Nanobody variants against a helix-turn-helix transcriptional regulator

The nanobody covered a surface of its target, a helix-turn-helix transcriptional regulator, where helices presented nonpolar side chains among polar ones and the flanking loops carried several charges. The structures and binding outcomes described here were all computed predictions, with no affinity measurements behind them.

Target sequence: MNIAQKLRAIRQSEGLTQAKFSEISGIALGTLKNYEGGHQDPGIQVVLQVTNAPQFQKYTLWLMTDKTAPEAGQIAPALAHSGPESTESNHSAKRIG

Starting nanobody: QLQLVESGGGLVQPGGSLRLSCEASGFTFHTLLSGWYRQAPGKQRELVAFIHLGGNTQYADSVKGRFTISRDNAKNTVYLQMNSLRPEDTAIYYCAKTELFGSSTMELYWGKGTPVTVSS

Residues are numbered sequentially along each chain, not by an antibody convention. Target residues are marked as such, and all others belong to the nanobody. Each candidate made one swap in the incumbent, the best design up to that point, and was compared with it.

1. N56W, in CDR2, was predicted to strengthen binding greatly. Asparagine had only grazed target T51, N52 and Q57, whereas tryptophan hydrogen-bonded to the backbone of target T51 and lay against target Q57 and T60. Its indole, a broad ring bearing a hydrogen-bond donor, probably suited both jobs. Q58 also gained hydrogen bonds to target A72 and Q74, although some contacts elsewhere lapsed. This candidate became the incumbent.

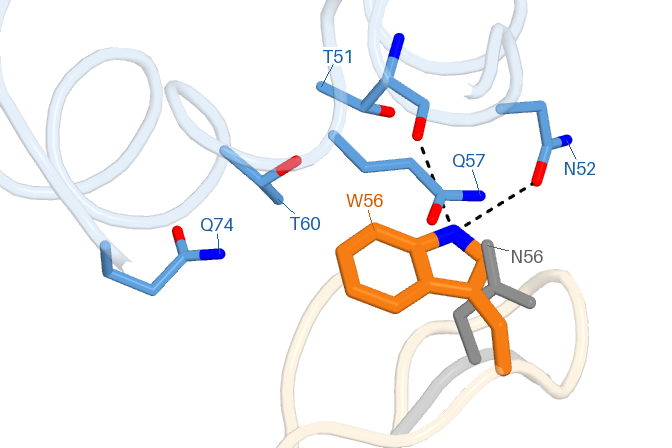
N56W, with the old side chain gray, the new one orange, and target T51, N52, Q57, T60 and Q74 blue. These views use one predicted model apiece and draw its polar contacts as dashes; the text follows the consensus of the predictions, so the two can differ.

2. W56Q left predicted binding much weaker. The candidate could not be placed reliably on the target, so its contacts were unknown, but glutamine presumably could not replace the ring's packing against target Q57 and T60. Tryptophan stayed.

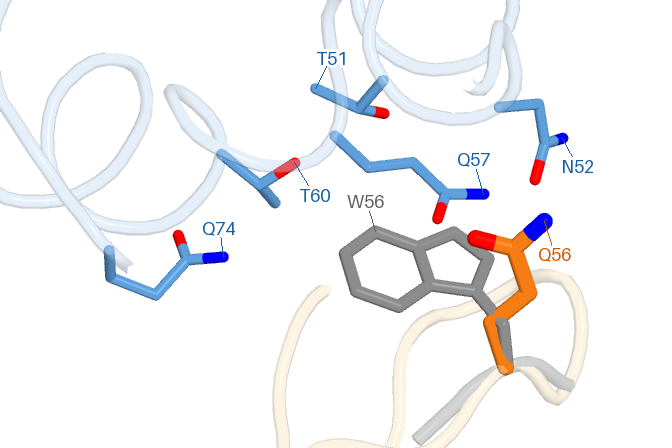
W56Q laid onto the earlier design's pose, near target T51, Q57 and T60.

3. With L100F, in CDR3, predicted binding was improved. The incumbent's leucine rested on target I44, while phenylalanine covered target G43 as well, and S103 regained a hydrogen bond to target D41. Glycine leaves the backbone exposed, which may have offered the larger side chain a resting place. The swap was carried forward.

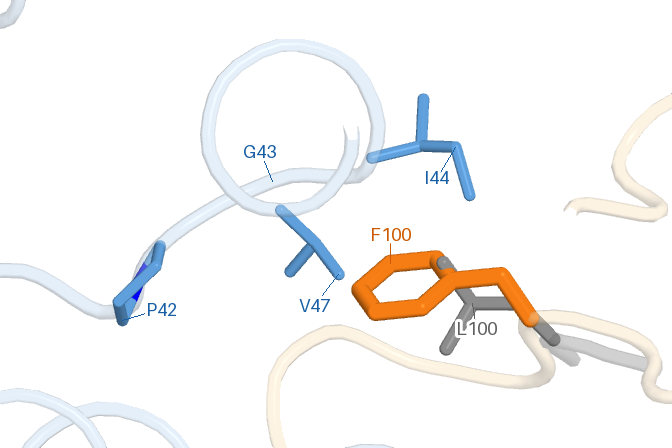
L100F beside target P42, G43, I44 and V47.

4. W56N, restoring the starting residue, was predicted to weaken binding sharply. Asparagine hydrogen-bonded to target N52 but gave up the bond to the target T51 backbone and the packing on target Q57 and T60. New contacts by F50 and H52 apparently did not compensate, and the incumbent stood.

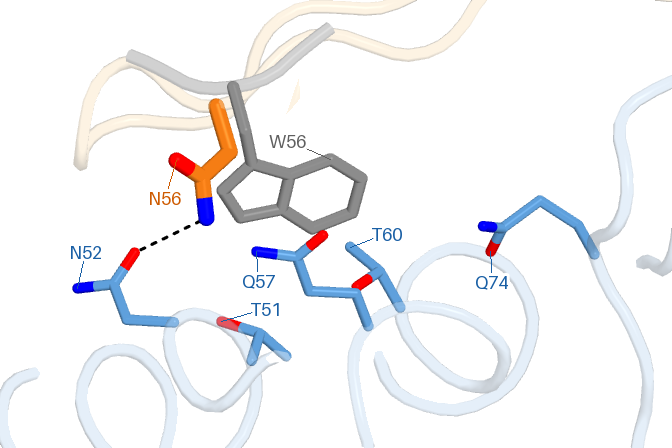
W56N among target T51, N52, Q57 and T60.

5. After T98N, in CDR3, predicted binding was greatly reduced. Threonine had only brushed target M64 and T65, and the candidate had no trustworthy pose, so contacts did not explain the loss. The branched threonine may have helped shape the loop, and it was retained.

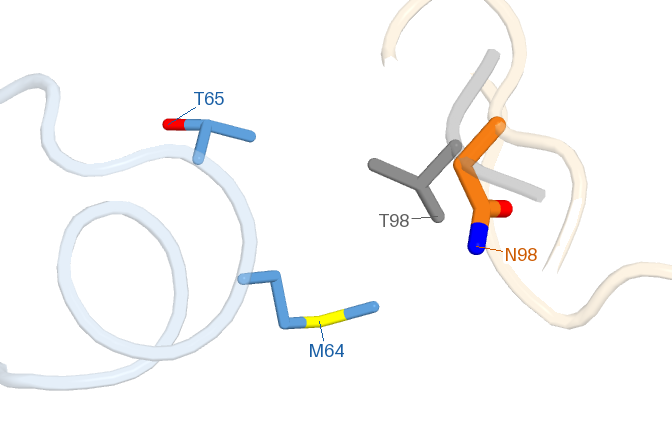
T98N laid onto the earlier design's pose, near target M64 and T65.

6. H30L, in CDR1, left predicted binding about the same. Leucine settled against target I44, which histidine had scarcely reached, while the bond from S103 to target D41 disappeared. The extra nonpolar contact brought no evident net benefit, and H30 stayed.

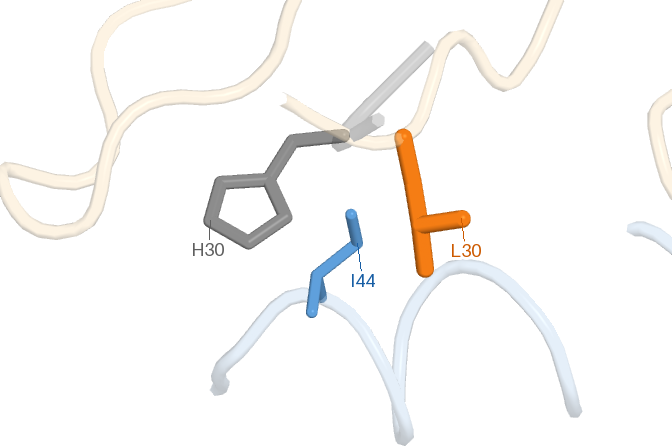
H30L beside target I44.

7. Q58N, in CDR2, was predicted to strengthen binding. Both amides hydrogen-bonded to target Q74 and the backbone of target A72, and the shorter one simply stopped packing against that alanine. The contacts offered no clear explanation, though asparagine may have fitted with less strain. This candidate became the incumbent.

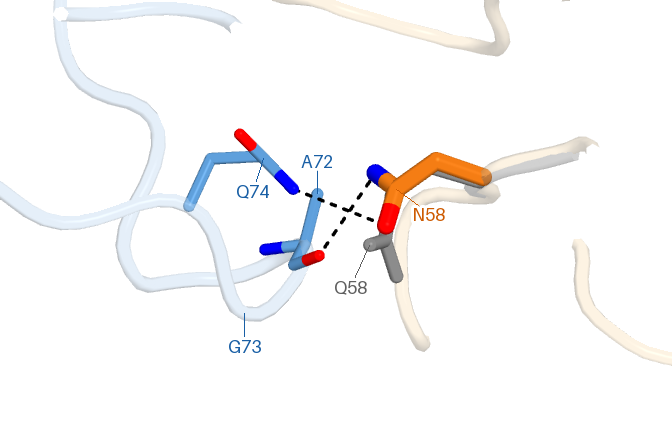
Q58N beside target A72, G73 and Q74.

8. For Y59F, also in CDR2, predicted binding was essentially unchanged. Either ring only skimmed target A72, suggesting that the tyrosine hydroxyl mattered little. Although H52 added packing with target N52, and M106 with target V47, the swap was not kept.

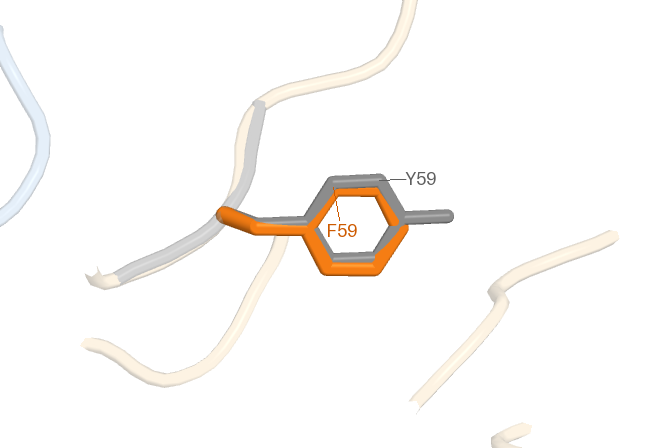
Y59F with the old binder laid onto the new pose and no target residue near enough to draw.

9. L108E, in CDR3, made predicted binding stronger. Leucine had leaned on target T65 and K67; glutamate kept the threonine contact and formed a salt bridge with the lysine. Pairing opposite charges was the likely benefit. In addition, Y37 met target K67 and S104 hydrogen-bonded to the target P42 backbone, while L33 left target L61. The swap joined the incumbent.

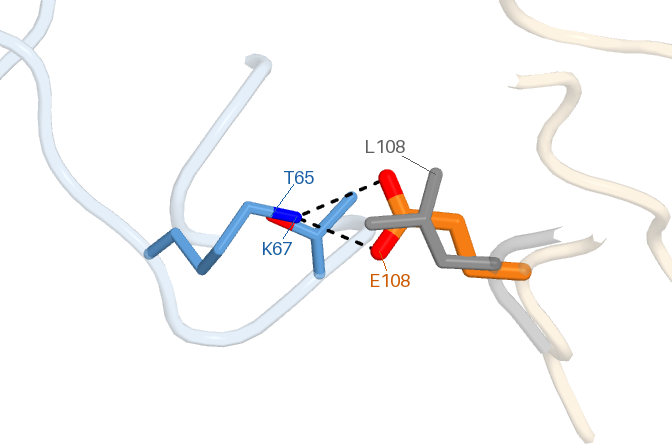
L108E beside target T65 and K67.

10. N58G had little effect on predicted binding. Glycine made no lasting contact, giving up the hydrogen bonds to target A72 and Q74. Those bonds therefore seemed dispensable, and the earlier gain here may have come from removing the longer glutamine. N58 remained.

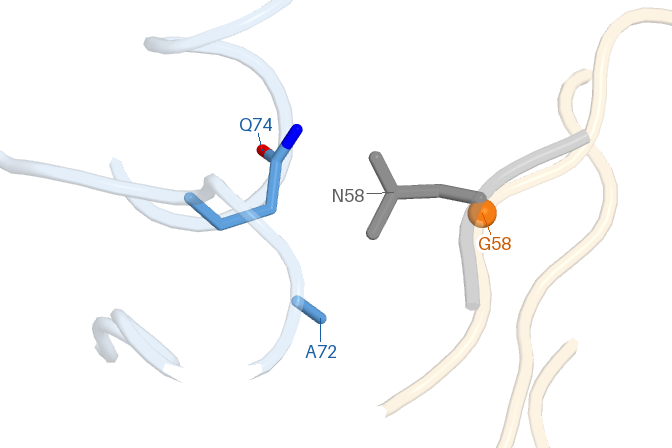
N58G near target A72 and Q74.

11. With L33M, in CDR1, predicted binding held roughly level. Methionine preserved the contact with target M64 and exchanged target T60 for L61, while W56 gained a hydrogen bond to target N52. Either nonpolar side chain seemed adequate, and leucine stayed.

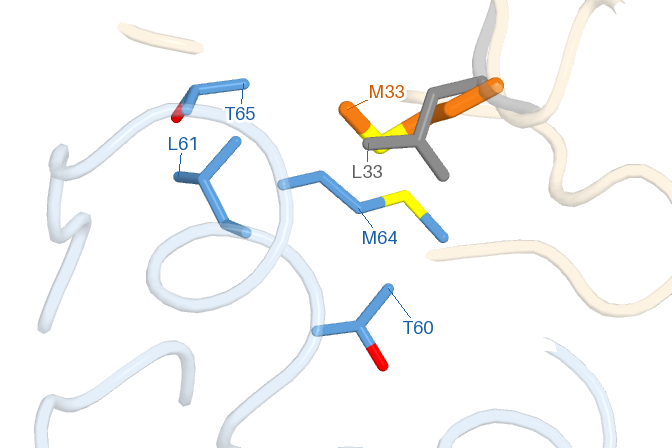
L33M among target T60, L61, M64 and T65.

12. H52K, in CDR2, was predicted to weaken binding greatly. Histidine had hydrogen-bonded to target T51 and N52 and nestled against the former, but lysine found no stable partner. The pose shifted, W56 lost its hold on target T51 and T60, and N58 lost its bond to target Q74. A long, charged chain apparently could not mimic the compact ring, so the incumbent stood.

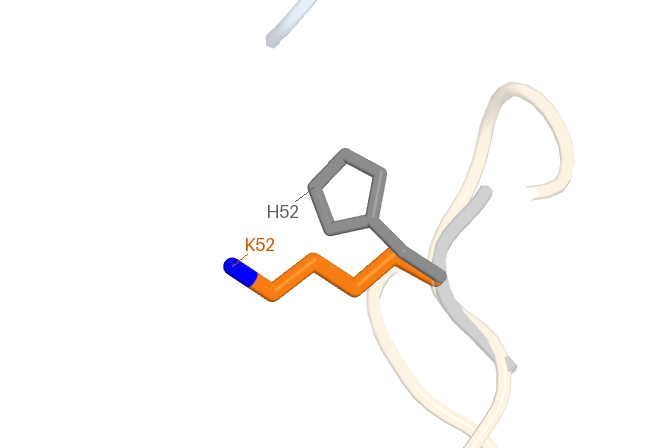
H52K with the old binder laid onto the new pose and no target residue near enough to draw.

13. F100W left predicted binding about where it was. Tryptophan retained contact with target G43 and I44 and extended to target I3 and V47, while T98 parted from target M64. Covering more surface gave no apparent advantage, and phenylalanine stayed.

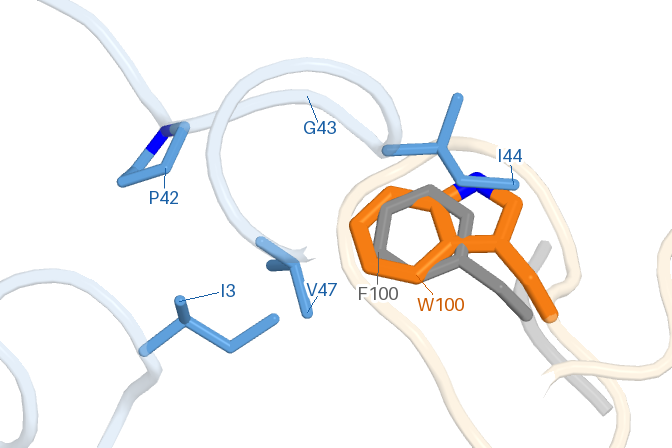
F100W among target I3, G43, I44 and V47.

14. Predicted binding was far weaker with W56S, and the swap was dropped. No dependable pose emerged. Like glutamine and asparagine, serine lacks a broad ring to lay across target Q57 and T60, a plausible common cause of these losses.

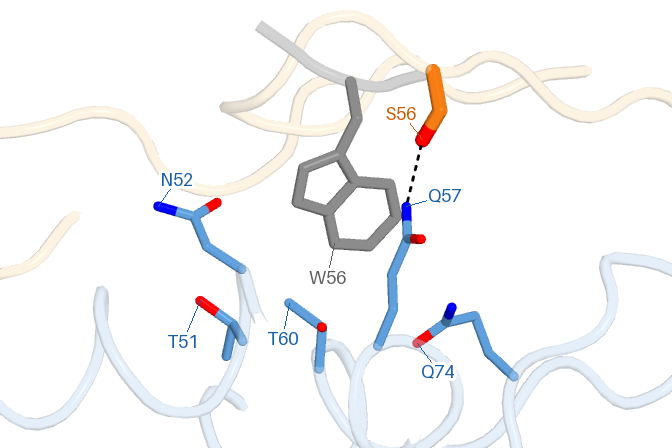
W56S with target T51, N52, Q57 and T60.

15. S104N, in CDR3, made no appreciable difference to predicted binding. Serine had packed against target D41 and bonded to the target P42 backbone, whereas asparagine touched that region only lightly. Those contacts seemed to contribute little, and the incumbent kept serine.

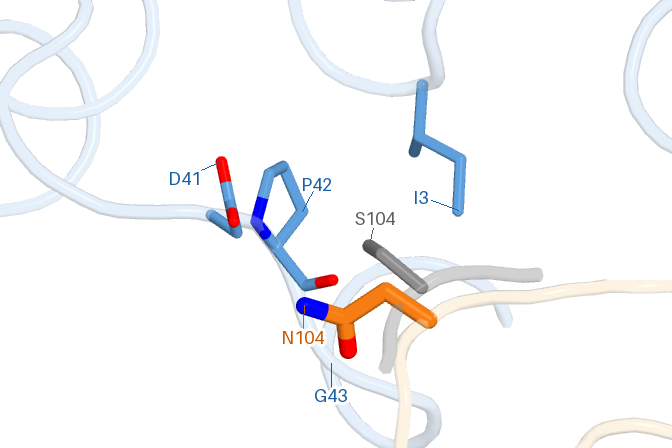
S104N near target I3, D41, P42 and G43.

16. After F100M, predicted binding was practically unchanged. Methionine covered target G43 and I44 and added target V47, while S104 lost its bond to target P42. A long nonpolar chain could apparently stand in for a ring here. F100 remained.

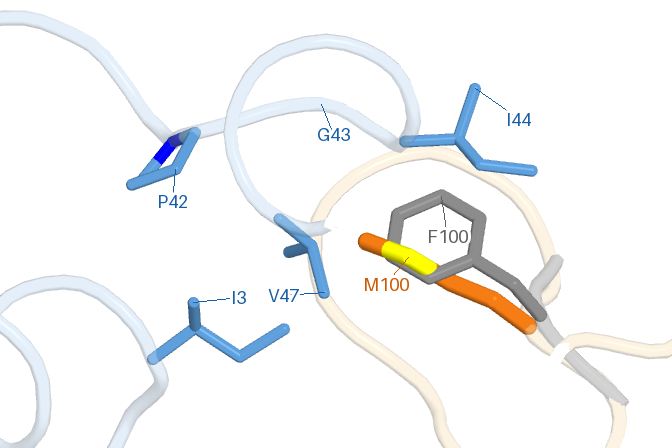
F100M with the old binder laid onto the new pose, near target G43, I44 and V47.

17. F100T reduced predicted binding severely and was rejected. Threonine hardly reached target I44, and contacts with target M64, K67 and Q74 were lost elsewhere. It was probably too short and polar for a patch that phenylalanine, tryptophan and methionine all covered.

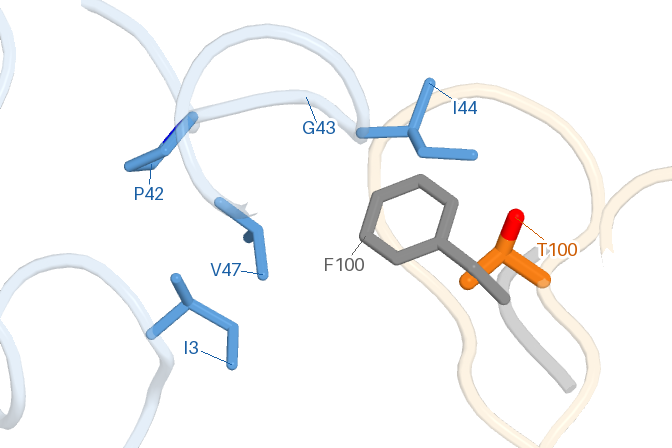
F100T near target G43, I44 and V47.

18. H52S was predicted to weaken binding by a wide margin. Serine held neither target T51 nor N52, W56 again lost its contacts with target T51 and T60, and Y37 left target K67. Together with the lysine result, this suggested that histidine both bound the target and helped seat W56. H52 stayed.

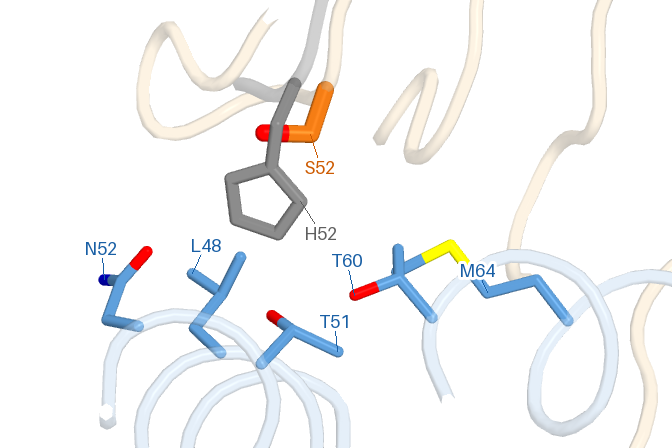
H52S near target L48, T51, N52, T60 and M64.

19. With M106F, in CDR3, predicted binding was much the same. Both side chains lay against target I3, V47 and M64, so this nonpolar patch seemed to accept either shape. T98 lost contact with target M64, as did E108 with target T65. The incumbent was retained.

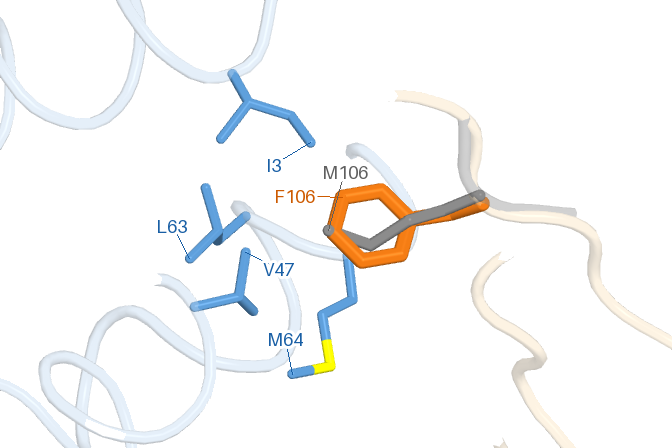
M106F among target I3, V47, L63 and M64.

The best design overall was candidate 9, carrying N56W+Q58N+L100F+L108E. Its interface was modelled with confidence, and its predicted binding was far stronger than that of the start.

Final nanobody: QLQLVESGGGLVQPGGSLRLSCEASGFTFHTLLSGWYRQAPGKQRELVAFIHLGGWTNYADSVKGRFTISRDNAKNTVYLQMNSLRPEDTAIYYCAKTEFFGSSTMEEYWGKGTPVTVSS

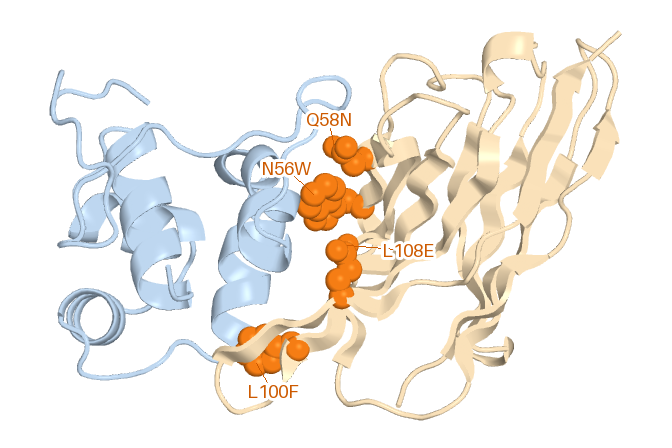
The final complex, with the target pale blue, the nanobody pale orange and side chains that differ from the start as orange spheres.

Against this target, the predictions favored a pair of CDR2 rings: histidine at 52, hydrogen-bonding to target T51 and N52, and tryptophan at 56, bonding to the target T51 backbone and covering target Q57 and T60. In CDR3 they favored threonine over asparagine at 98, a large nonpolar side chain at 100 over target G43 and I44, and glutamate at 108 opposite target K67. Nonpolar residues at 33 and 106 lay against target M64 with some latitude in shape, and asparagine or glycine served better than glutamine at 58.

The swaps tried at 30, 59 and 104 mattered little, and added contacts alone were a poor guide to predicted binding. The changes the predictions most disfavored were replacing W56 with a smaller polar residue, exchanging H52 for lysine or serine, and placing asparagine at 98 or threonine at 100.